Side-chain replacements in a minibinder against an HPt domain-containing protein

The target is an HPt domain-containing protein.

Target sequence: MNNKIDLQTIADELDFDLEDVEMLVEVFLSEANKSLESLKKAVDANNLEDIFKYAHSIKGSASNLTLQEISNTAKKIEDNARKNSVFDYKTTFEILKQLIDNIKI

Starting binder, the first baseline: SDEEDFFDFLIQIIKYLIVEFGVDEELLDLKEEIKEYFERVDDDDYDNETGFKFLRALLKFRREKKKENQ

Modelled complex:
């Protein structure tokens, strides 16, 4: 279980005030939930190209806000899709979704 | 690509700001500047610091508009 997001730490790292970080995280969540929906469909269909595409998007967005656990989890999905490796996409998707669902503003 | 993802993020922030404050000439000018930069830059030339400069400009715009509406 990952710890809840620390908005003040993000604000300090990016040199933004807390209210701005709250807005950036709201924008992130809106986009990440759309990408999660598409990623789930790609995982269910075993569509590696789409798995890579949507995992890459979540990884990039999370990295921009220093959401390291989310970014690292998305990176695992992305890297394995790129390599066409034997990998448990469904379980890792569920972990990624839980991490994002745990963000409370 | 990373620059495509960051461009999309900046555009979503602009949409958020239009909902919050309505259409504003300064915001539209900044949107156009952002579009022109990302249309010109190659993946090899993309600079994260320039991307974050645009992000800070959008956040400064928001902060100033909130003060005006007080």
């Amino acid at each position: 279980m990952n710890n809840k997001i620390d908005l003040q730490t993000i604000a300090d790292e990016l040199d933004f005030d807390l209210e701005d970080v709250e807005m950036l995280v709201e924008v992130f969540l809106s986009e990440a939930n759309k990408s999660l929906e598409s990623l789930k469909k790609a995982v269910d269909a075993n569509n590696l190209e789409d798995i890579f595409k949507y995992a890459h998007s979540i990884k990039g967005s999370a990295s921009n806000l220093t959401l390291q656990e989310i970014s690292n989890t998305a990176k695992k999905i992305e890297d394995n899709a790129r390599k066409n490796s034997v990998f448990d996409y469904k379980t890792t998707f569920e972990i990624l979704k839980q991490l994002i669902d745990n963000i409370k503003i | 690509s990373d620059e495509e993802d960051f461009f999309d993020f900046l555009i979503q922030i602009i949409k958020y700001l239009i909902v919050e404050f309505g259409v504003d000439e300064e915001l539209l000018d900044l949107k156009e500047e952002i579009k022109e930069y990302f249309e010109r830059v190659d993946d090899d030339d993309y600079d994260n610091e320039t991307g974050f400069k645009f992000l800070r400009a959008l956040l400064k715009f928001r902060r100033e508009k909130k003060k005006e509406n007080q």

All structures and outcomes here are computed predictions, not laboratory measurements.

Round 1 makes the binder replacements R56L and L59Y. Arg56 hydrogen-bonds to the target's Leu14 backbone and touches its Phe16, while Leu59 meets target Phe16, Asp20 and Leu24. Predicted affinity is severely compromised. The binder sits differently, with Leu56 reaching target Leu24 and Asn64, and Tyr59 adding target Met23. The lost hydrogen bond or the added bulk could be responsible.

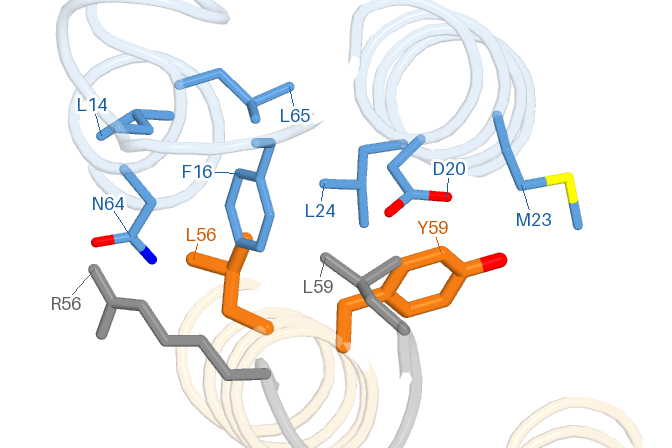
L59Y and R56L near target Leu14, Phe16 and Leu24, with old side chains gray, new ones orange and target residues blue. Each close-up shows one of several predicted models, with close polar atoms joined by dashes; only those that persist from model to model count as bonds in the text.

Round 2 pairs D5E with R56Q. Binder Asp5 only grazes target His56 and Ser57, and Arg56 holds target Leu14 and Phe16. The variant is likely to bind about as well as the baseline and is not kept. Glu5 hydrogen-bonds to target His56, perhaps offsetting Gln56, which merely brushes target Phe16.

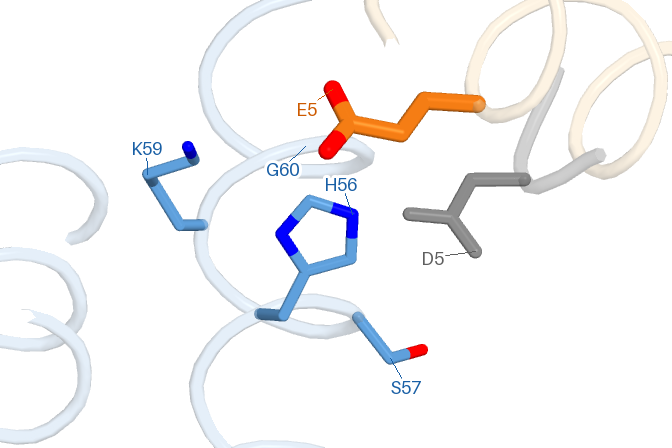
D5E near target His56, Ser57 and Gly60.

Round 3 combines D5L, at that marginal position, with F9L, where the binder's ring rests against target Leu24 and Val27. Binding is expected to weaken. Both leucines make only glancing contact, suggesting that Leu9 cannot cover the ring's hydrophobic patch.

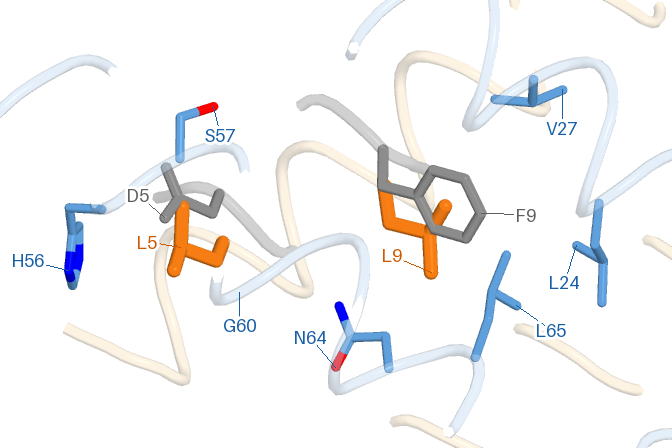
F9L and D5L near target Leu24, Val27 and His56.

Round 4 introduces F6M and F52Y, whose original rings touch target Asn64 and Phe16, respectively. This binder is predicted to outperform the baseline, and both replacements carry forward. Met6 loosens from target Asn64, Tyr52 adds target Leu14 and a hydrogen bond to the Asn64 backbone, and binder Asp5 gains target Gly60. A ring that also donates a hydrogen bond may help, but neither replacement is tested alone.

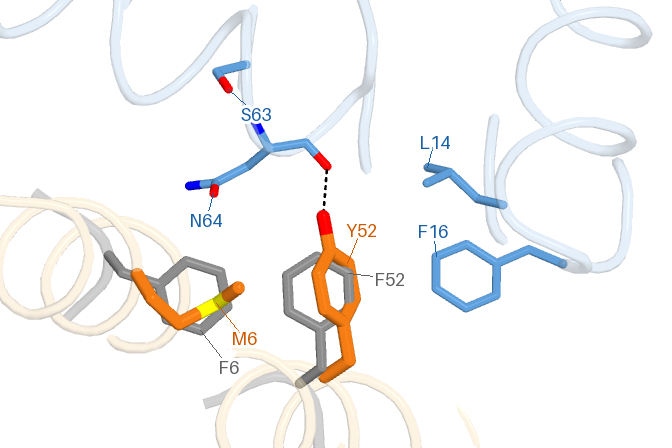
F52Y and F6M near target Leu14, Phe16 and Asn64.

Round 5 applies Y16H, L55Q and the reversion Y52F. Binder Tyr16 lies against target Met23, Glu26 and Val27, hydrogen-bonding to the glutamate, and Leu55 covers target Phe16 and Leu24. The variant is modelled to associate far less readily than the baseline. His16 keeps only target Val27, Gln55 keeps only target Phe16, and Phe52 loses the backbone bond. Reduced hydrophobic coverage is a plausible cause.

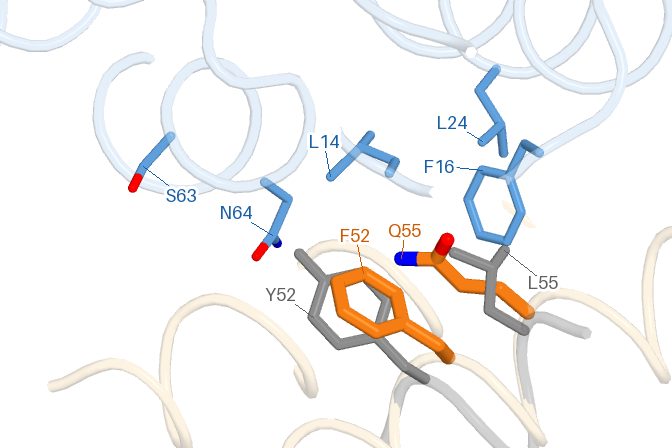
Y52F and L55Q near target Leu14, Phe16 and Leu24.

Round 6 joins K31F, at a position without lasting target contact, to Y52Q, where tyrosine engages target Leu14, Phe16 and Asn64. There is reason to expect weaker binding. Gln52 scarcely reaches target Phe16, suggesting that a polar group cannot substitute for the ring.

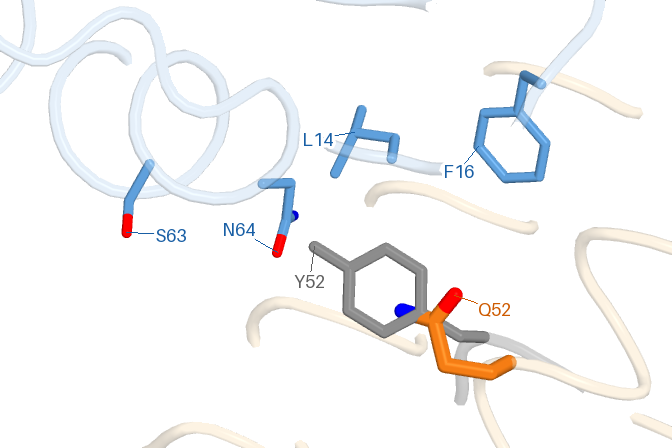
Y52Q near target Leu14, Phe16 and Asn64.

Round 7 tests Y16F, R63V and K66R. Binder Tyr16 bonds to target Glu26, while Arg63 and Lys66 form salt bridges with target Asp20 and Glu19. Computed affinity falls sharply. The new ring keeps its packing without the hydrogen bond, and Arg66 preserves its bridge. Val63 cannot pair with target Asp20, which may be the main cost.

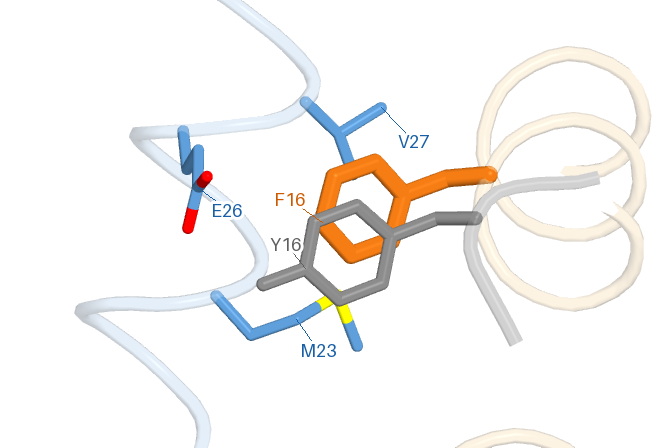
Y16F near target Met23, Glu26 and Val27.

Round 8 changes the same two bridging residues through R63F and K66L, and adds I13M, where isoleucine touches target Met23, Leu24 and Val27. Binding is predicted to weaken. The binder shifts, with Met13 keeping only target Leu24, Phe63 meeting target Met23 and Leu66 disengaging. Both salt bridges disappear, so hydrophobic residues probably suit this acidic edge poorly.

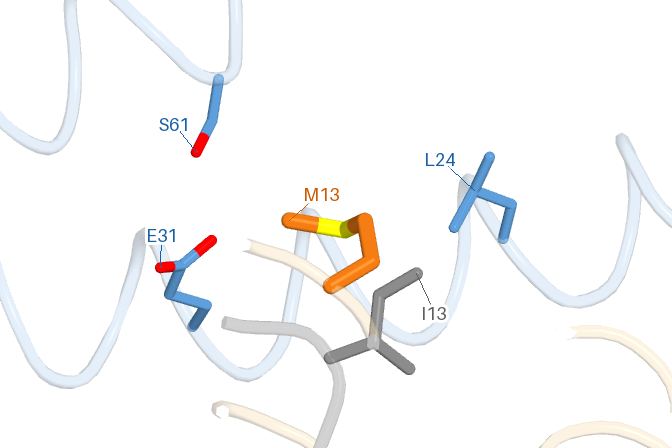
I13M near target Leu24, Glu31 and Ser61, with the old binder overlaid on the new pose.

Round 9 makes L59F alone, where leucine contacts target Phe16, Asp20 and Leu24. This binder underperforms the baseline in predicted binding. Phe59 adds target Met23, and salt bridges form with target Asp15 and Glu19, but binder Tyr52 and Arg56 lose their bonds to the target backbone. The larger ring may displace its neighbours in this setting.

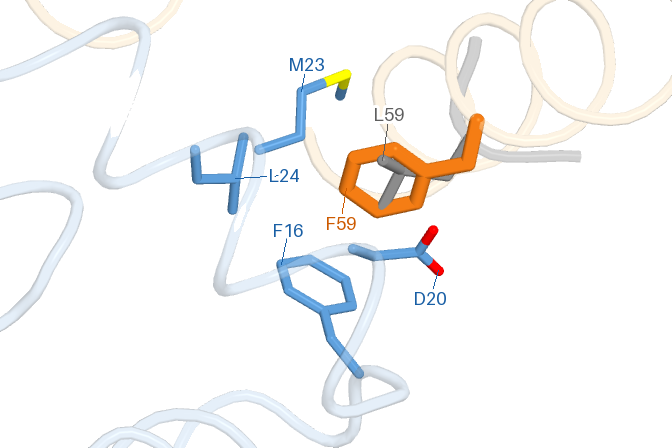
L59F near target Phe16, Asp20, Met23 and Leu24.

Round 10 couples F9M with Y16F. Binder Phe9 touches target Leu24, Val27 and Leu65, and Tyr16 bonds to target Glu26. The variant is expected to bind less avidly than the baseline. Met9 leaves the hydrophobic patch for target Asn64, a likely cost, while position 16 loses only its hydrogen bond.

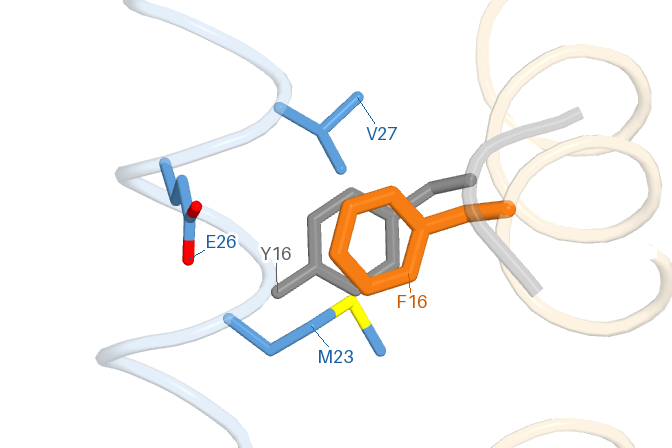
Y16F beside target Met23, Glu26 and Val27.

Round 11 combines Y16F with D8V and E49A, which replace binder acids that make no sustained target contact. Predicted binding persists essentially unchanged, and the baseline stays. The ring still covers target Met23, Glu26 and Val27, so its hydroxyl appears dispensable, unless the other replacements compensate.

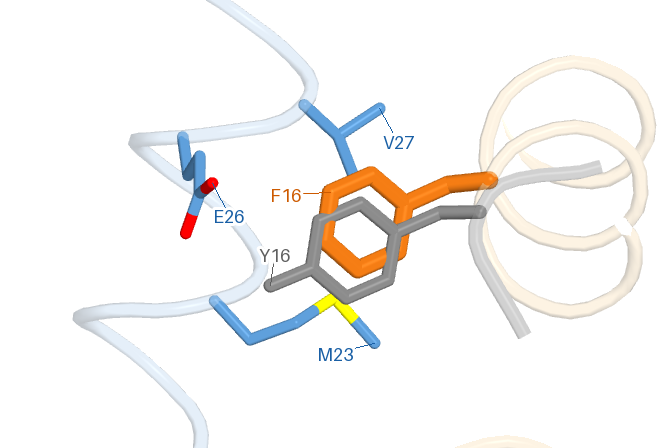
Y16F with target Met23, Glu26 and Val27.

Round 12 introduces F9L and L55N. Both original residues touch target Leu24, with Phe9 also on target Val27 and Leu65, and Leu55 on target Phe16. The variant is predicted to associate far less readily. It cannot be placed reliably, so its contacts are unknown, though thinning the hydrophobic face at both sites could explain the result.

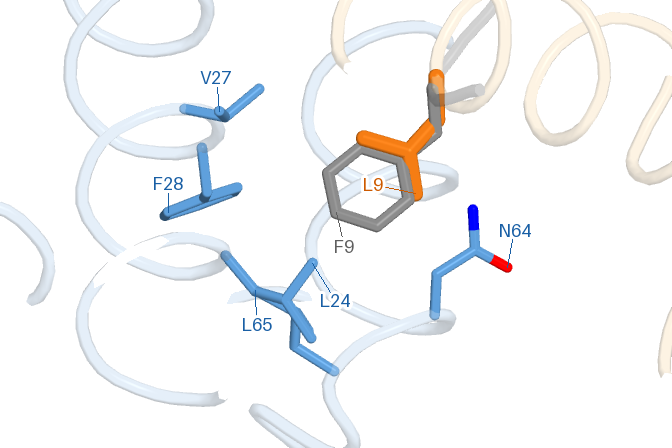
F9L near target Leu24, Val27 and Leu65, with the variant overlaid on the earlier pose.

Round 13 applies D5E and R62G, where the original residues touch target Gly60 and Met23, respectively. Much weaker binding is expected. The Glu5 backbone bonds to target Asn64, but Gly62 hardly reaches target Met23, and binder Tyr52 and Arg56 lose their bonds to the target backbone. Glycine is the likelier cause, since it removes a side chain and tends to destabilize helices.

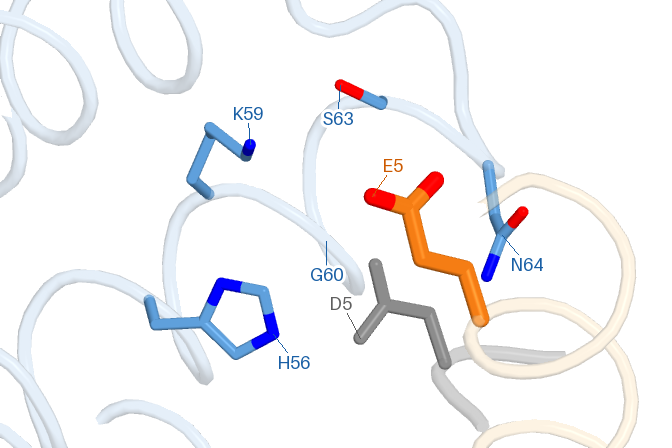
D5E near target His56, Gly60 and Asn64.

Round 14 makes I13V, where isoleucine presses against target Met23, Leu24 and Val27. Predicted affinity improves, and the replacement joins the baseline. Val13 only skims those residues, so the contacts do not explain the gain. A smaller side chain might relieve crowding.

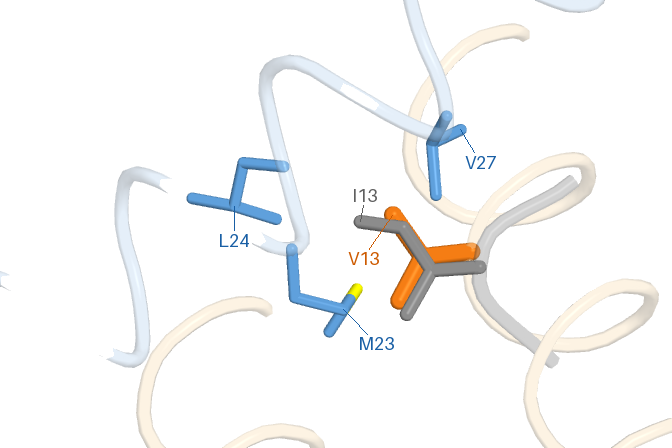
I13V near target Met23, Leu24 and Val27.

Round 15 tests R63K at the salt bridge to target Asp20. The variant is expected to bind about as well as the baseline and is not adopted. Lys63 pairs with target Asp17 and Asp20, suggesting that either positive side chain serves.

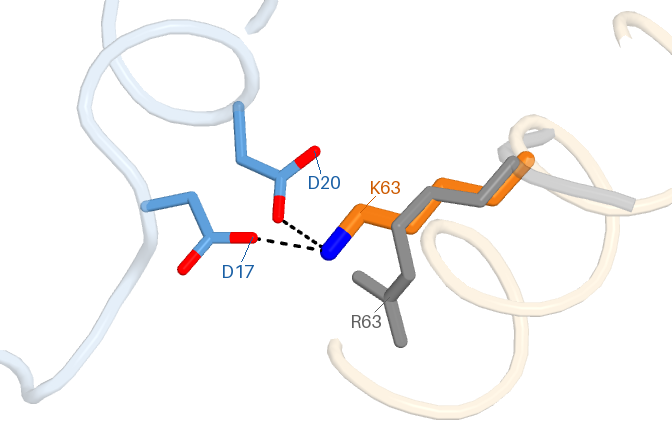
R63K near target Asp17 and Asp20.

Round 16 introduces F9H, where phenylalanine now rests on target Leu24 and Leu65. Binding is predicted to weaken greatly. No dependable bound arrangement emerges, but a smaller, polar ring presumably fits poorly between these leucines.

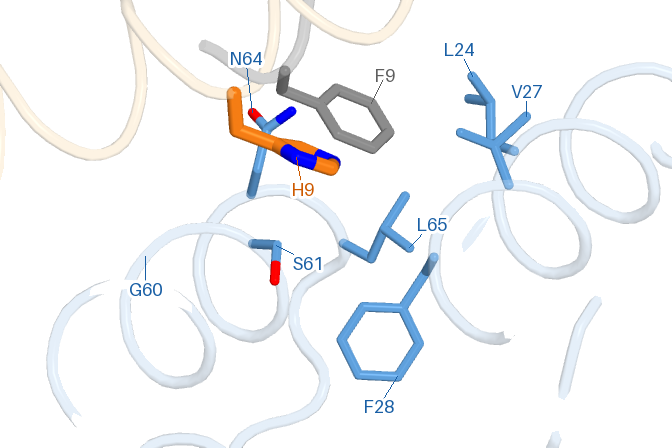
F9H near target Leu24, Phe28 and Leu65.

Round 17 pairs V13I with R56M. Binder Val13 lightly touches target Met23, Leu24 and Val27, and Arg56 engages target Leu14 and Phe16. This binder falls far below the baseline in modelled binding. Ile13 restores its earlier packing and Met56 keeps target Phe16, but the bonds to the target's Leu14 and Asn64 backbones vanish. Losing a hydrogen-bond donor probably compounds the reversal of round 14.

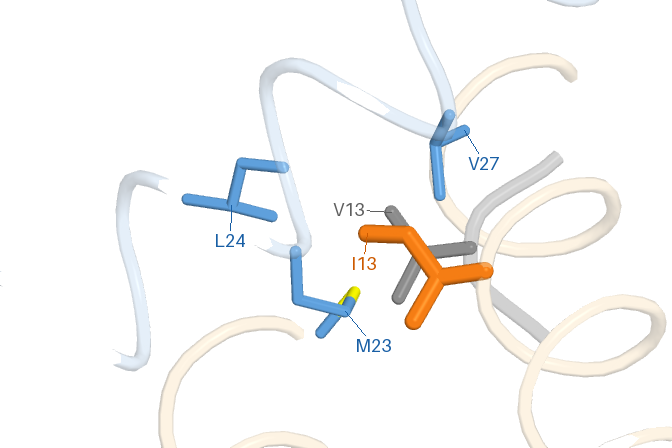
V13I near target Met23, Leu24 and Val27.

Round 18 combines F9Y, Y16D and R62F. Binder Phe9 meets target Leu24 and Leu65, Tyr16 spans target Met23, Glu26 and Val27, and Arg62 touches target Met23. The variant is computed to associate far less readily. Its placement is too uncertain to assign a cause, although the new aspartate could repel target Glu26.

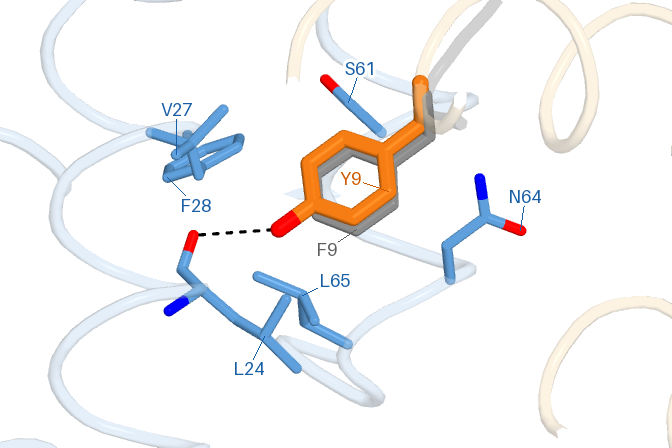
F9Y near target Leu24, Phe28 and Leu65.

Round 19 applies E3K, V19K and L59F. Binder Glu3 and Val19 lack stable target contacts, while Leu59 touches target Phe16, Asp20 and Leu24. There is reason to expect stronger binding, and all three are kept. Phe59 adds target Met23, binder Phe9 and Val13 gain target Val27, and Tyr52 gains target Phe16 while losing its backbone bond. Because L59F alone is unfavorable in round 9, context seems to matter. Val13 may leave room for the ring, or the lysines, though making no lasting contact, may attract the acidic target from a distance.

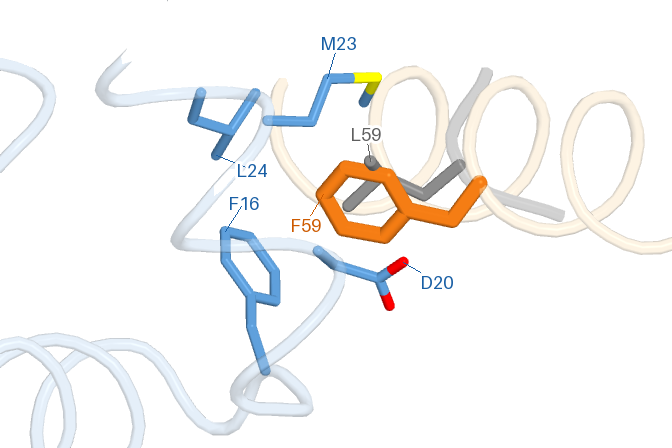
L59F beside target Phe16, Asp20, Met23 and Leu24.

The best design carries E3K, F6M, I13V, V19K, F52Y and L59F. Its interface is confidently modelled, and it is predicted to bind far better than the starting binder.

Final sequence: SDKEDMFDFLIQVIKYLIKEFGVDEELLDLKEEIKEYFERVDDDDYDNETGYKFLRALFKFRREKKKENQ

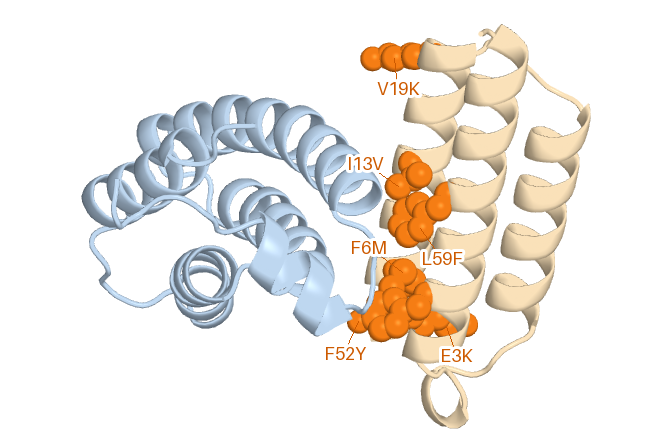
The final complex, with the target pale blue, the binder pale orange and side chains that differ from the start as orange spheres.

Overall, the predictions favor a hydrophobic face, built from the binder's first and third helices, over target Phe16, Met23, Leu24, Val27 and Leu65. On the binder, this means phenylalanine at position 9, the smaller valine at 13, tyrosine or phenylalanine at 16, tyrosine at 52 and leucine at 55. Phenylalanine at 59 is favored only in the design that also carries Val13 and the added lysines.

Around that face, the predictions favor polar and positive side chains. Binder Arg56 bonds to target Leu14 and Asp15, Arg62 lies along target Met23, and basic residues at 63 and 66 pair with target Asp20 and Glu19. They disfavor replacing binder Phe9 and, on evidence from combined replacements, disfavor histidine or aspartate at 16, amides at 52 or 55, glycine at 62, and hydrophobic residues at 56, 63 or 66.